Interviewer: The target is acylphosphatase from Candidatus Peregrinibacteria: MPARQLLITGLVQGVFFRAEAKKKADALKLTGWVRNNDDGSLEMHIEGMPAALQQFEQWCQRGTQAARVEEVQAKDVPEDYGKTFVIQM

The starting minibinder is: DEKKERLLNDLRILRSFLDKFPENDRKLLEYYIEFMERMIETGETTPTDEEMDRHNELAKAVENSEKLSEKEKEEILEKMRELGSFVQ

Predicted complex (target, then binder):
């Protein structure tokens, strides 16, 4: 299935973004991961059906209520064939 | 450790703002303080769906408050972000 890597900048850490991303990804049947980068950005790998990827990426433009998303950068990446969506530390 | 002490201090600062919240929003802040304290004490970092929803409601209430100054709003939101860095 297609895979995307996302880099999300703004006030995006400390706002429950990773937990909501997991909930959203599980509902959309996406696999992959999410993590906080040391520079304050949020990084994700999402893999699944194209329509589900599009919905997830659209949600990332807003993020959580407490988030202030400035930019979502996305690119196609190779599949890693993950079985679930996990939060990485 | 120093991180835990900083987070507990953030909760103490948030608690000092309770008097500035109207009754409905005060319950949101009290609930947030309560579940964040539990997570800090137990080490659990995964919020429930209700905890996520109440956090978002609190953030919205702070942003839209007519009783908090802009400086007070930013201080509260900053402390919430620091505390939230402990949660997934």
């Amino acid at each position: 299935m297609p895979a995307r890597q996302l880099l999300i900048t703004g006030l995006v850490q400390g706002v429950f973004f990773r937990a909501e991303a997991k909930k959203k990804a599980d509902a959309l049947k996406l696999t992959g991961w999410v993590r906080n980068n040391d520079d304050g950005s949020l990084e994700m790998h999402i893999e699944g059906m194209p329509a589900a990827l599009q919905q997830f990426e659209q949600w990332c433009q807003r993020g959580t209520q407490a988030a202030r998303v400035e930019e979502v950068q996305a690119k196609d990446v190779p599949e890693d064939y993950g079985k679930t969506f996990v939060i990485q530390m | 450790d120093e991180k835990k002490e900083r987070l507990l201090n953030d909760l103490r600062i948030l608690r000092s703002f309770l008097d500035k919240f109207p009754e409905n929003d005060r319950k949101l802040l009290e609930y947030y303080i309560e579940f964040m304290e539990r997570m800090i004490e137990t080490g659990e970092t995964t919020p429930t769906d209700e905890e996520m929803d109440r956090h978002n409601e609190l953030a919205k209430a702070v942003e839209n408050s007519e009783k908090l100054s802009e400086k007070e709003k930013e201080e509260i939101l900053e402390k919430m972000r620091e505390l939230g860095s402990f949660v997934q």

Designer: All structures and binding effects here are computed predictions that would need confirming by experiment.

Interviewer: Binder E63, in helix 3, hydrogen-bonds to target Q65 and forms a salt bridge with target R68. Would E63W strengthen the binder's grip?

Designer: Yes, it greatly strengthens predicted binding, and this mutant becomes the reference. W63 lies against target R68, and binder N56 gains a hydrogen bond to the backbone of target Q65. Binder M52 and K60 lose contact with target F16 and Q65, respectively. A broad aromatic ring pairs well with arginine, which may be worth more than an exposed salt bridge.

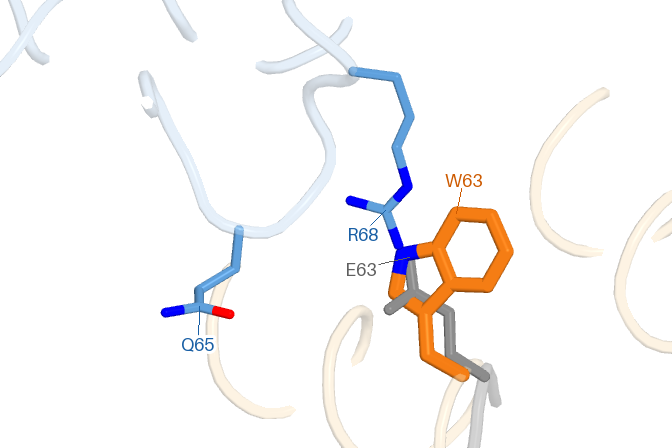
E63W is shown with target Q65 and R68, with the old side chain gray, the new one orange and target residues blue. Throughout, dashed lines are the polar contacts of just the one model drawn; a bond that most other predictions lack is treated as absent in the text.

Interviewer: Binder M52, also in helix 3, touches target A19 and E20. Does M52L improve binding?

Designer: No, predicted binding is neither better nor worse, so the reference stands. Leucine keeps both contacts and adds target F16 and K23. The salt bridge to K23 passes from binder D49 to D53, and binder N56 loses its hydrogen bond to target E20. The gains and losses may cancel.

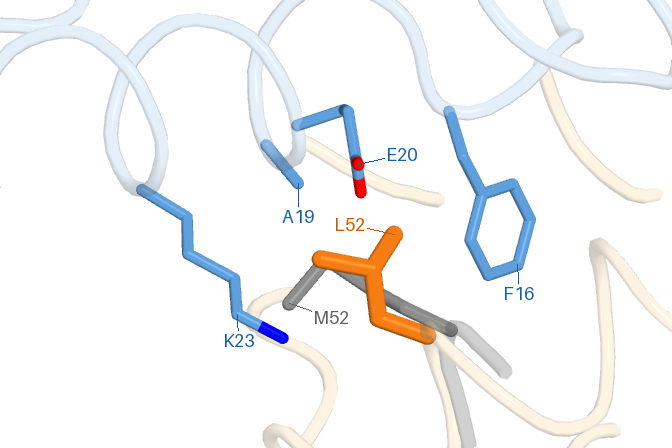
M52L is shown with target F16, A19, E20 and K23.

Interviewer: Binder S85, in helix 4, only grazes target G14 and R18. Is binding lower or higher after S85N?

Designer: Neither; the prediction is essentially the same, and S85 stays. Asparagine makes a hydrogen bond to the backbone of target G14, but that may merely replace bonds to water.

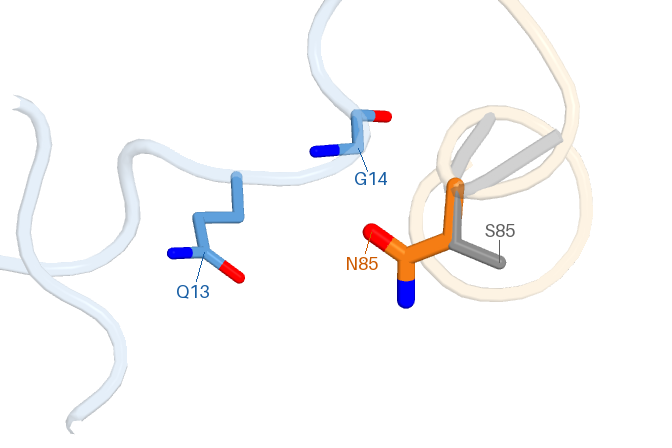
S85N is shown with target Q13 and G14.

Interviewer: Binder R81, in helix 4, rests against target L11 and V15. Weaker or stronger with R81K?

Designer: Much weaker, by the prediction, so R81 stays. The mutant has no reliably modelled position on the target, leaving no contacts to interpret. Since lysine keeps the positive charge, arginine probably supplies something more, such as reach or its flat tip.

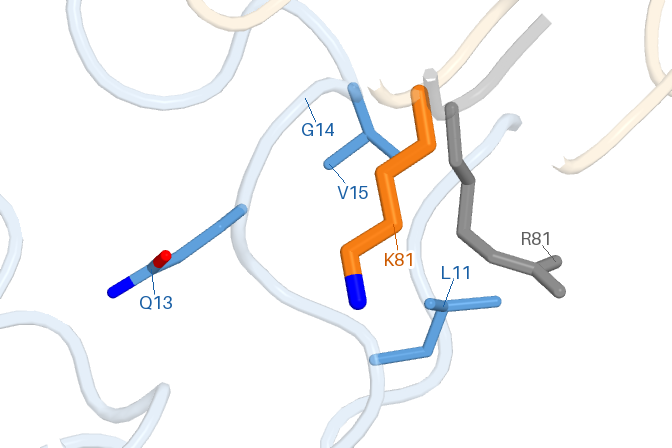
R81K is shown with target L11, Q13, G14 and V15.

Interviewer: Binder E44 sits in a loop, without consistent target contact. Does the E44D mutant hold on as well as the reference?

Designer: Yes, about as well in the prediction, and it is not carried forward. Aspartate makes no consistent contact either, and shortening a side chain there while keeping its charge probably changes little.

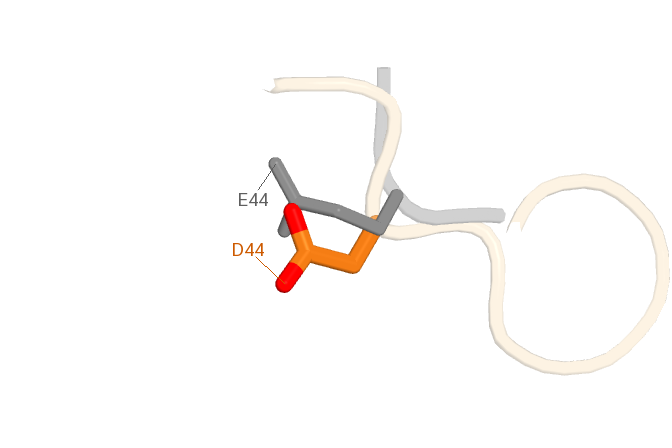
E44D is shown, with no target residue close enough to draw.

Interviewer: Binder P22 is another loop residue that doesn't engage the target. Is P22S likely to hurt the interaction?

Designer: No, the interaction is predicted to stay about the same, and the reference is unchanged. Serine doesn't engage the target either, and the loop seems not to need proline's rigidity.

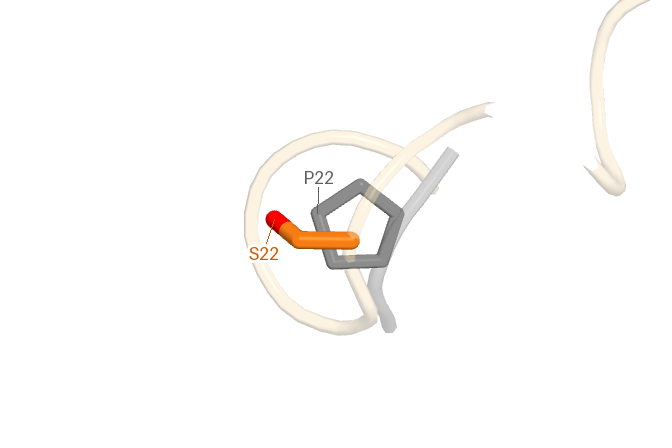
P22S is shown, with no target residue near enough to include.

Interviewer: Back to binder M52, which lies against target A19 and E20. Would M52I strengthen the grip?

Designer: No, it greatly weakens the predicted grip, so methionine stays. Isoleucine touches target F16, A19 and E20, while binder N56 loses its hydrogen bond to the backbone of target Q65. Leucine is the same size and is tolerated, so shape is the likely problem: isoleucine branches right beside the backbone, which may disturb how the helix sits.

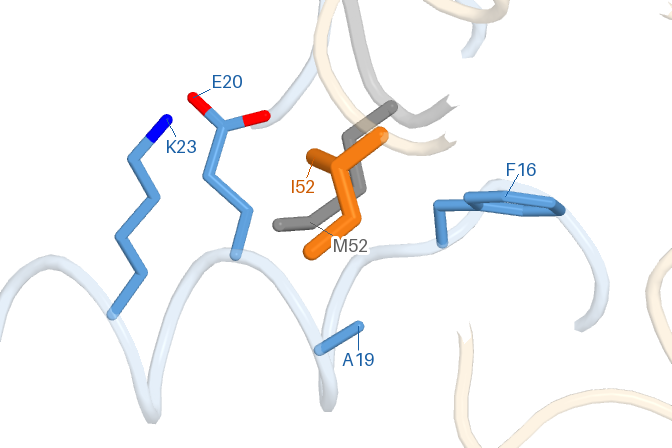
M52I is shown with target F16, A19, E20 and K23.

Interviewer: Binder D10, in helix 1, has no lasting contact with the target. Is D10S an improvement?

Designer: Yes, a predicted improvement, and the reference becomes E63W+D10S. Serine has no lasting target contact either, so the contacts don't explain the gain. An indirect effect on the binder's fold or charge is possible.

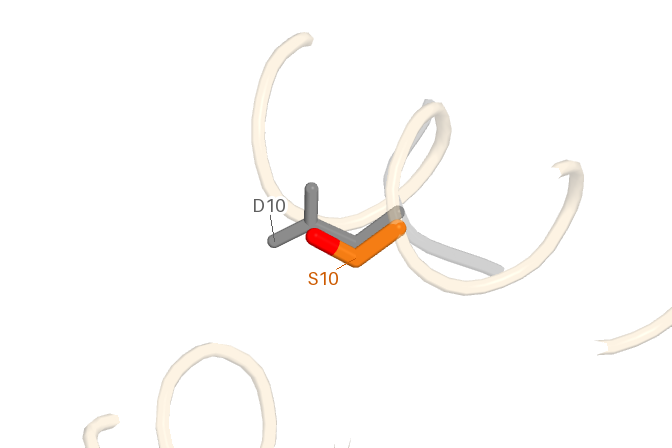
D10S is shown, with no target residue close enough to draw.

Interviewer: Binder R81 lies against target L11 and V15. Is binding lower or higher after R81W?

Designer: Predicted binding is far lower, and the mutation is dropped. No dependable bound arrangement emerges. Although those target residues are hydrophobic, a bulky ring apparently cannot stand in for arginine's long, flexible side chain.

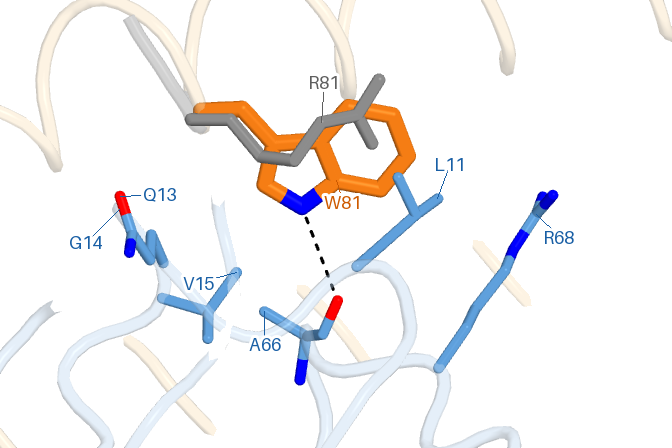
R81W is shown with target L11, Q13, G14, V15, A66 and R68.

Interviewer: Binder V87, in the terminal loop, touches target F16 and makes a backbone hydrogen bond to target R18. Weaker or stronger with V87A?

Designer: Weaker in the prediction, so valine stays. Alanine keeps both interactions, and binder Q88 even gains a hydrogen bond between its backbone and that of target R18. The smaller side chain probably covers less of F16, a loss that the extra bond doesn't seem to repay.

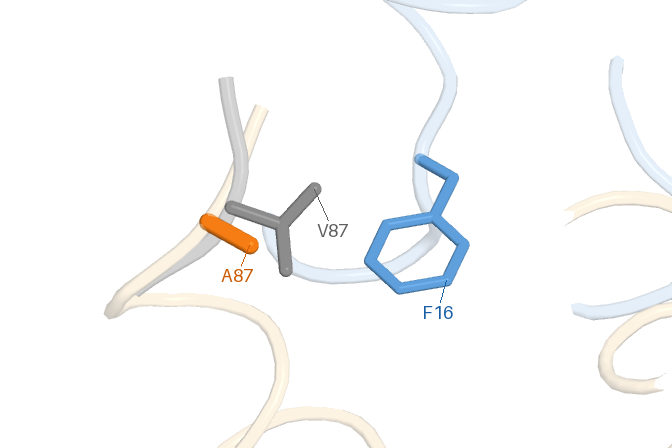
V87A is shown with target F16.

Interviewer: Suppose binder M52, beside target A19 and E20, becomes serine. Does M52S still hold on as well?

Designer: No, it is predicted to hold on far less well, and the reference stands. Serine only skims target F16, A19 and E20. It is probably too short and polar to fill the space that methionine occupies.

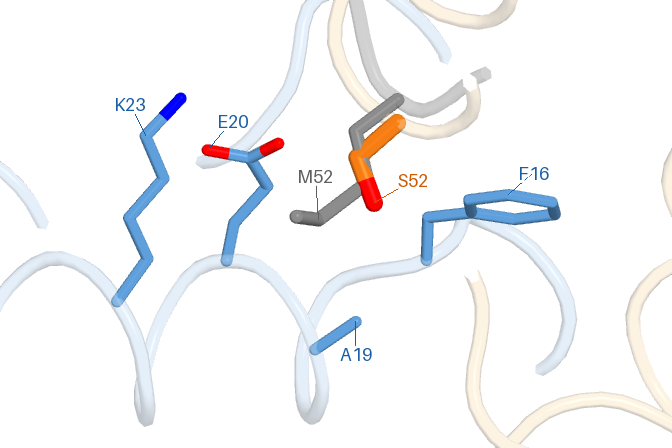
M52S is shown with target F16, A19, E20 and K23.

Interviewer: And phenylalanine in place of that methionine against target A19 and E20? Is M52F likely to hurt?

Designer: Yes, it is expected to hurt badly, and it is not kept. The binder can't be placed on the target with confidence. My inference is that a wide, rigid ring doesn't fit where methionine or leucine does.

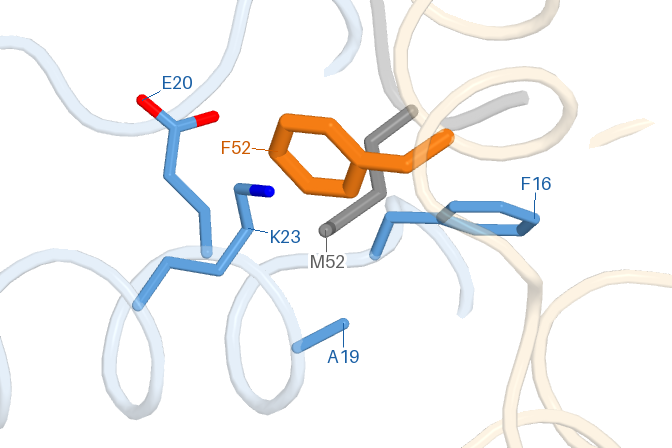
M52F is shown with target F16, A19, E20 and K23.

Interviewer: Binder F35, in helix 2, meets target F16. Would F35Q strengthen the grip?

Designer: No, it sharply weakens the computed grip, so F35 remains. Glutamine hardly reaches target F16. Losing the contact between two aromatic rings is the likely cost, and a polar residue might also loosen the binder's own packing.

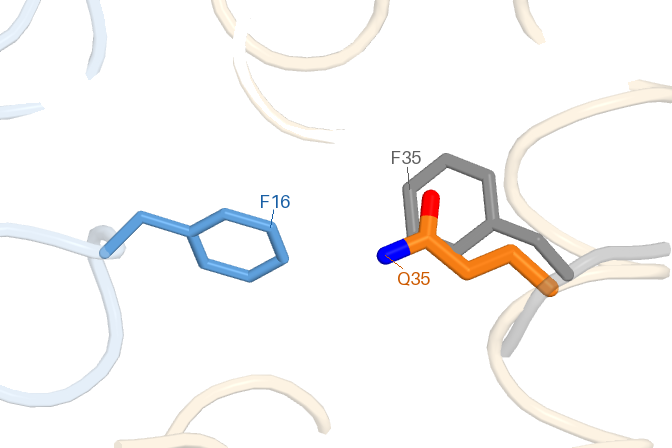
F35Q is shown with target F16.

Interviewer: Binder R81 still touches target L11 and V15 now that the reference includes D10S. Is R81K an improvement in this background?

Designer: No, it is again a large predicted regression, and arginine stays. This time there are contacts to read. Lysine touches target L11 but not V15, and binder W63 loses a hydrogen bond that it makes to the backbone of target Q65 in the current reference. Arginine's shape may help seat the neighbouring parts of the interface too.

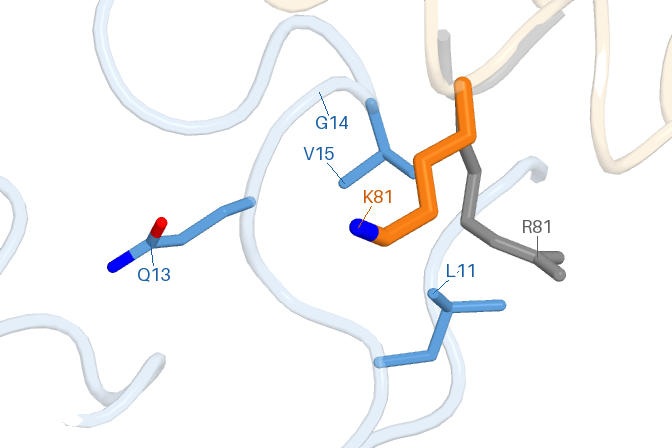
R81K is shown with target L11, Q13, G14 and V15.

Interviewer: Binder M80, in helix 4, just brushes target G14. Is binding lower or higher after M80H?

Designer: Far lower, as computed, so the reference keeps M80. The mutant has no trustworthy bound structure, and such a faint original contact doesn't explain the drop. Methionine may support the packing of the binder's helices in a way that the more polar histidine cannot.

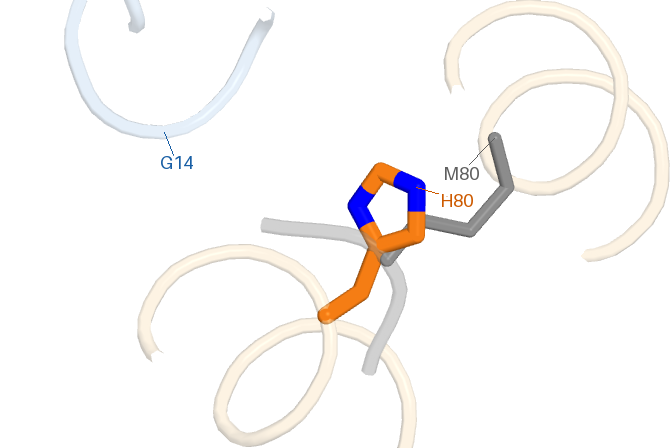
M80H is shown with target G14.

Interviewer: Binder D49, in helix 3, rests against target K23 and forms a salt bridge with it. Weaker or stronger with D49Y?

Designer: Stronger in the prediction, and the mutation joins the reference. Tyrosine lies against target K23, which also gains contact with binder M52 and a salt bridge with binder D53. D53 comes near the like charge of target E20, a possible cost. The ring probably covers the lysine's hydrocarbon stem while D53 takes over the charge pairing.

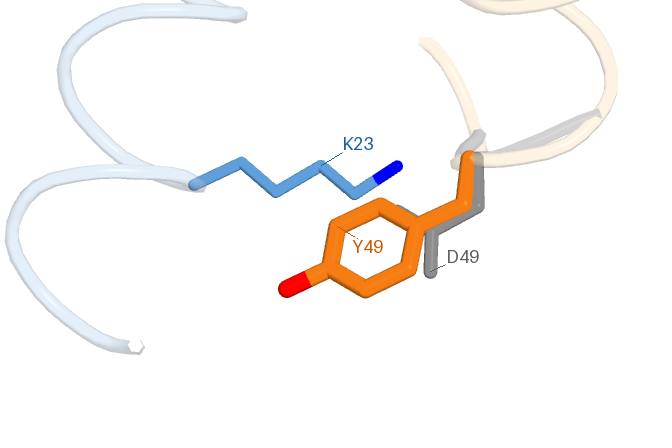
D49Y is shown with target K23.

Interviewer: Which design comes out best overall?

Designer: D10S+D49Y+E63W, which is predicted to bind far better than the start and has a confidently modelled interface. Its sequence is: DEKKERLLNSLRILRSFLDKFPENDRKLLEYYIEFMERMIETGETTPTYEEMDRHNELAKAVWNSEKLSEKEKEEILEKMRELGSFVQ

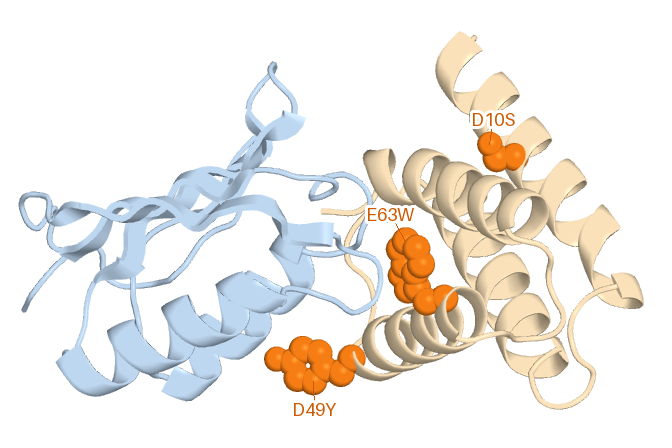
The whole final complex is shown with the target pale blue, the binder pale orange and the side chains that differ from the start as orange spheres.

Interviewer: What does this target want from a binder?

Designer: The predictions favor well-fitted nonpolar contact around target V15, F16 and A19. On the binder, that means aromatic F35 and the bulk of V87 against F16, and a medium hydrophobic side chain at 52, either methionine or leucine. Position 81 favors arginine, reaching target V15. Binder P47, H55, N56, A59 and Q88 also line the interface, though no mutant tests them.

Against target R68 and K23, the predictions favor aromatic rings, binder W63 and Y49, over the original acidic partners. They also favor serine over aspartate at binder position 10, for unclear reasons.

They argue against a small polar, beta-branched or aromatic residue at binder position 52, lysine or tryptophan at 81, glutamine at 35, histidine at 80 and alanine at 87. An added hydrogen bond or a conserved charge is no guarantee of better predicted binding, which seems to depend more on how the side chain fits.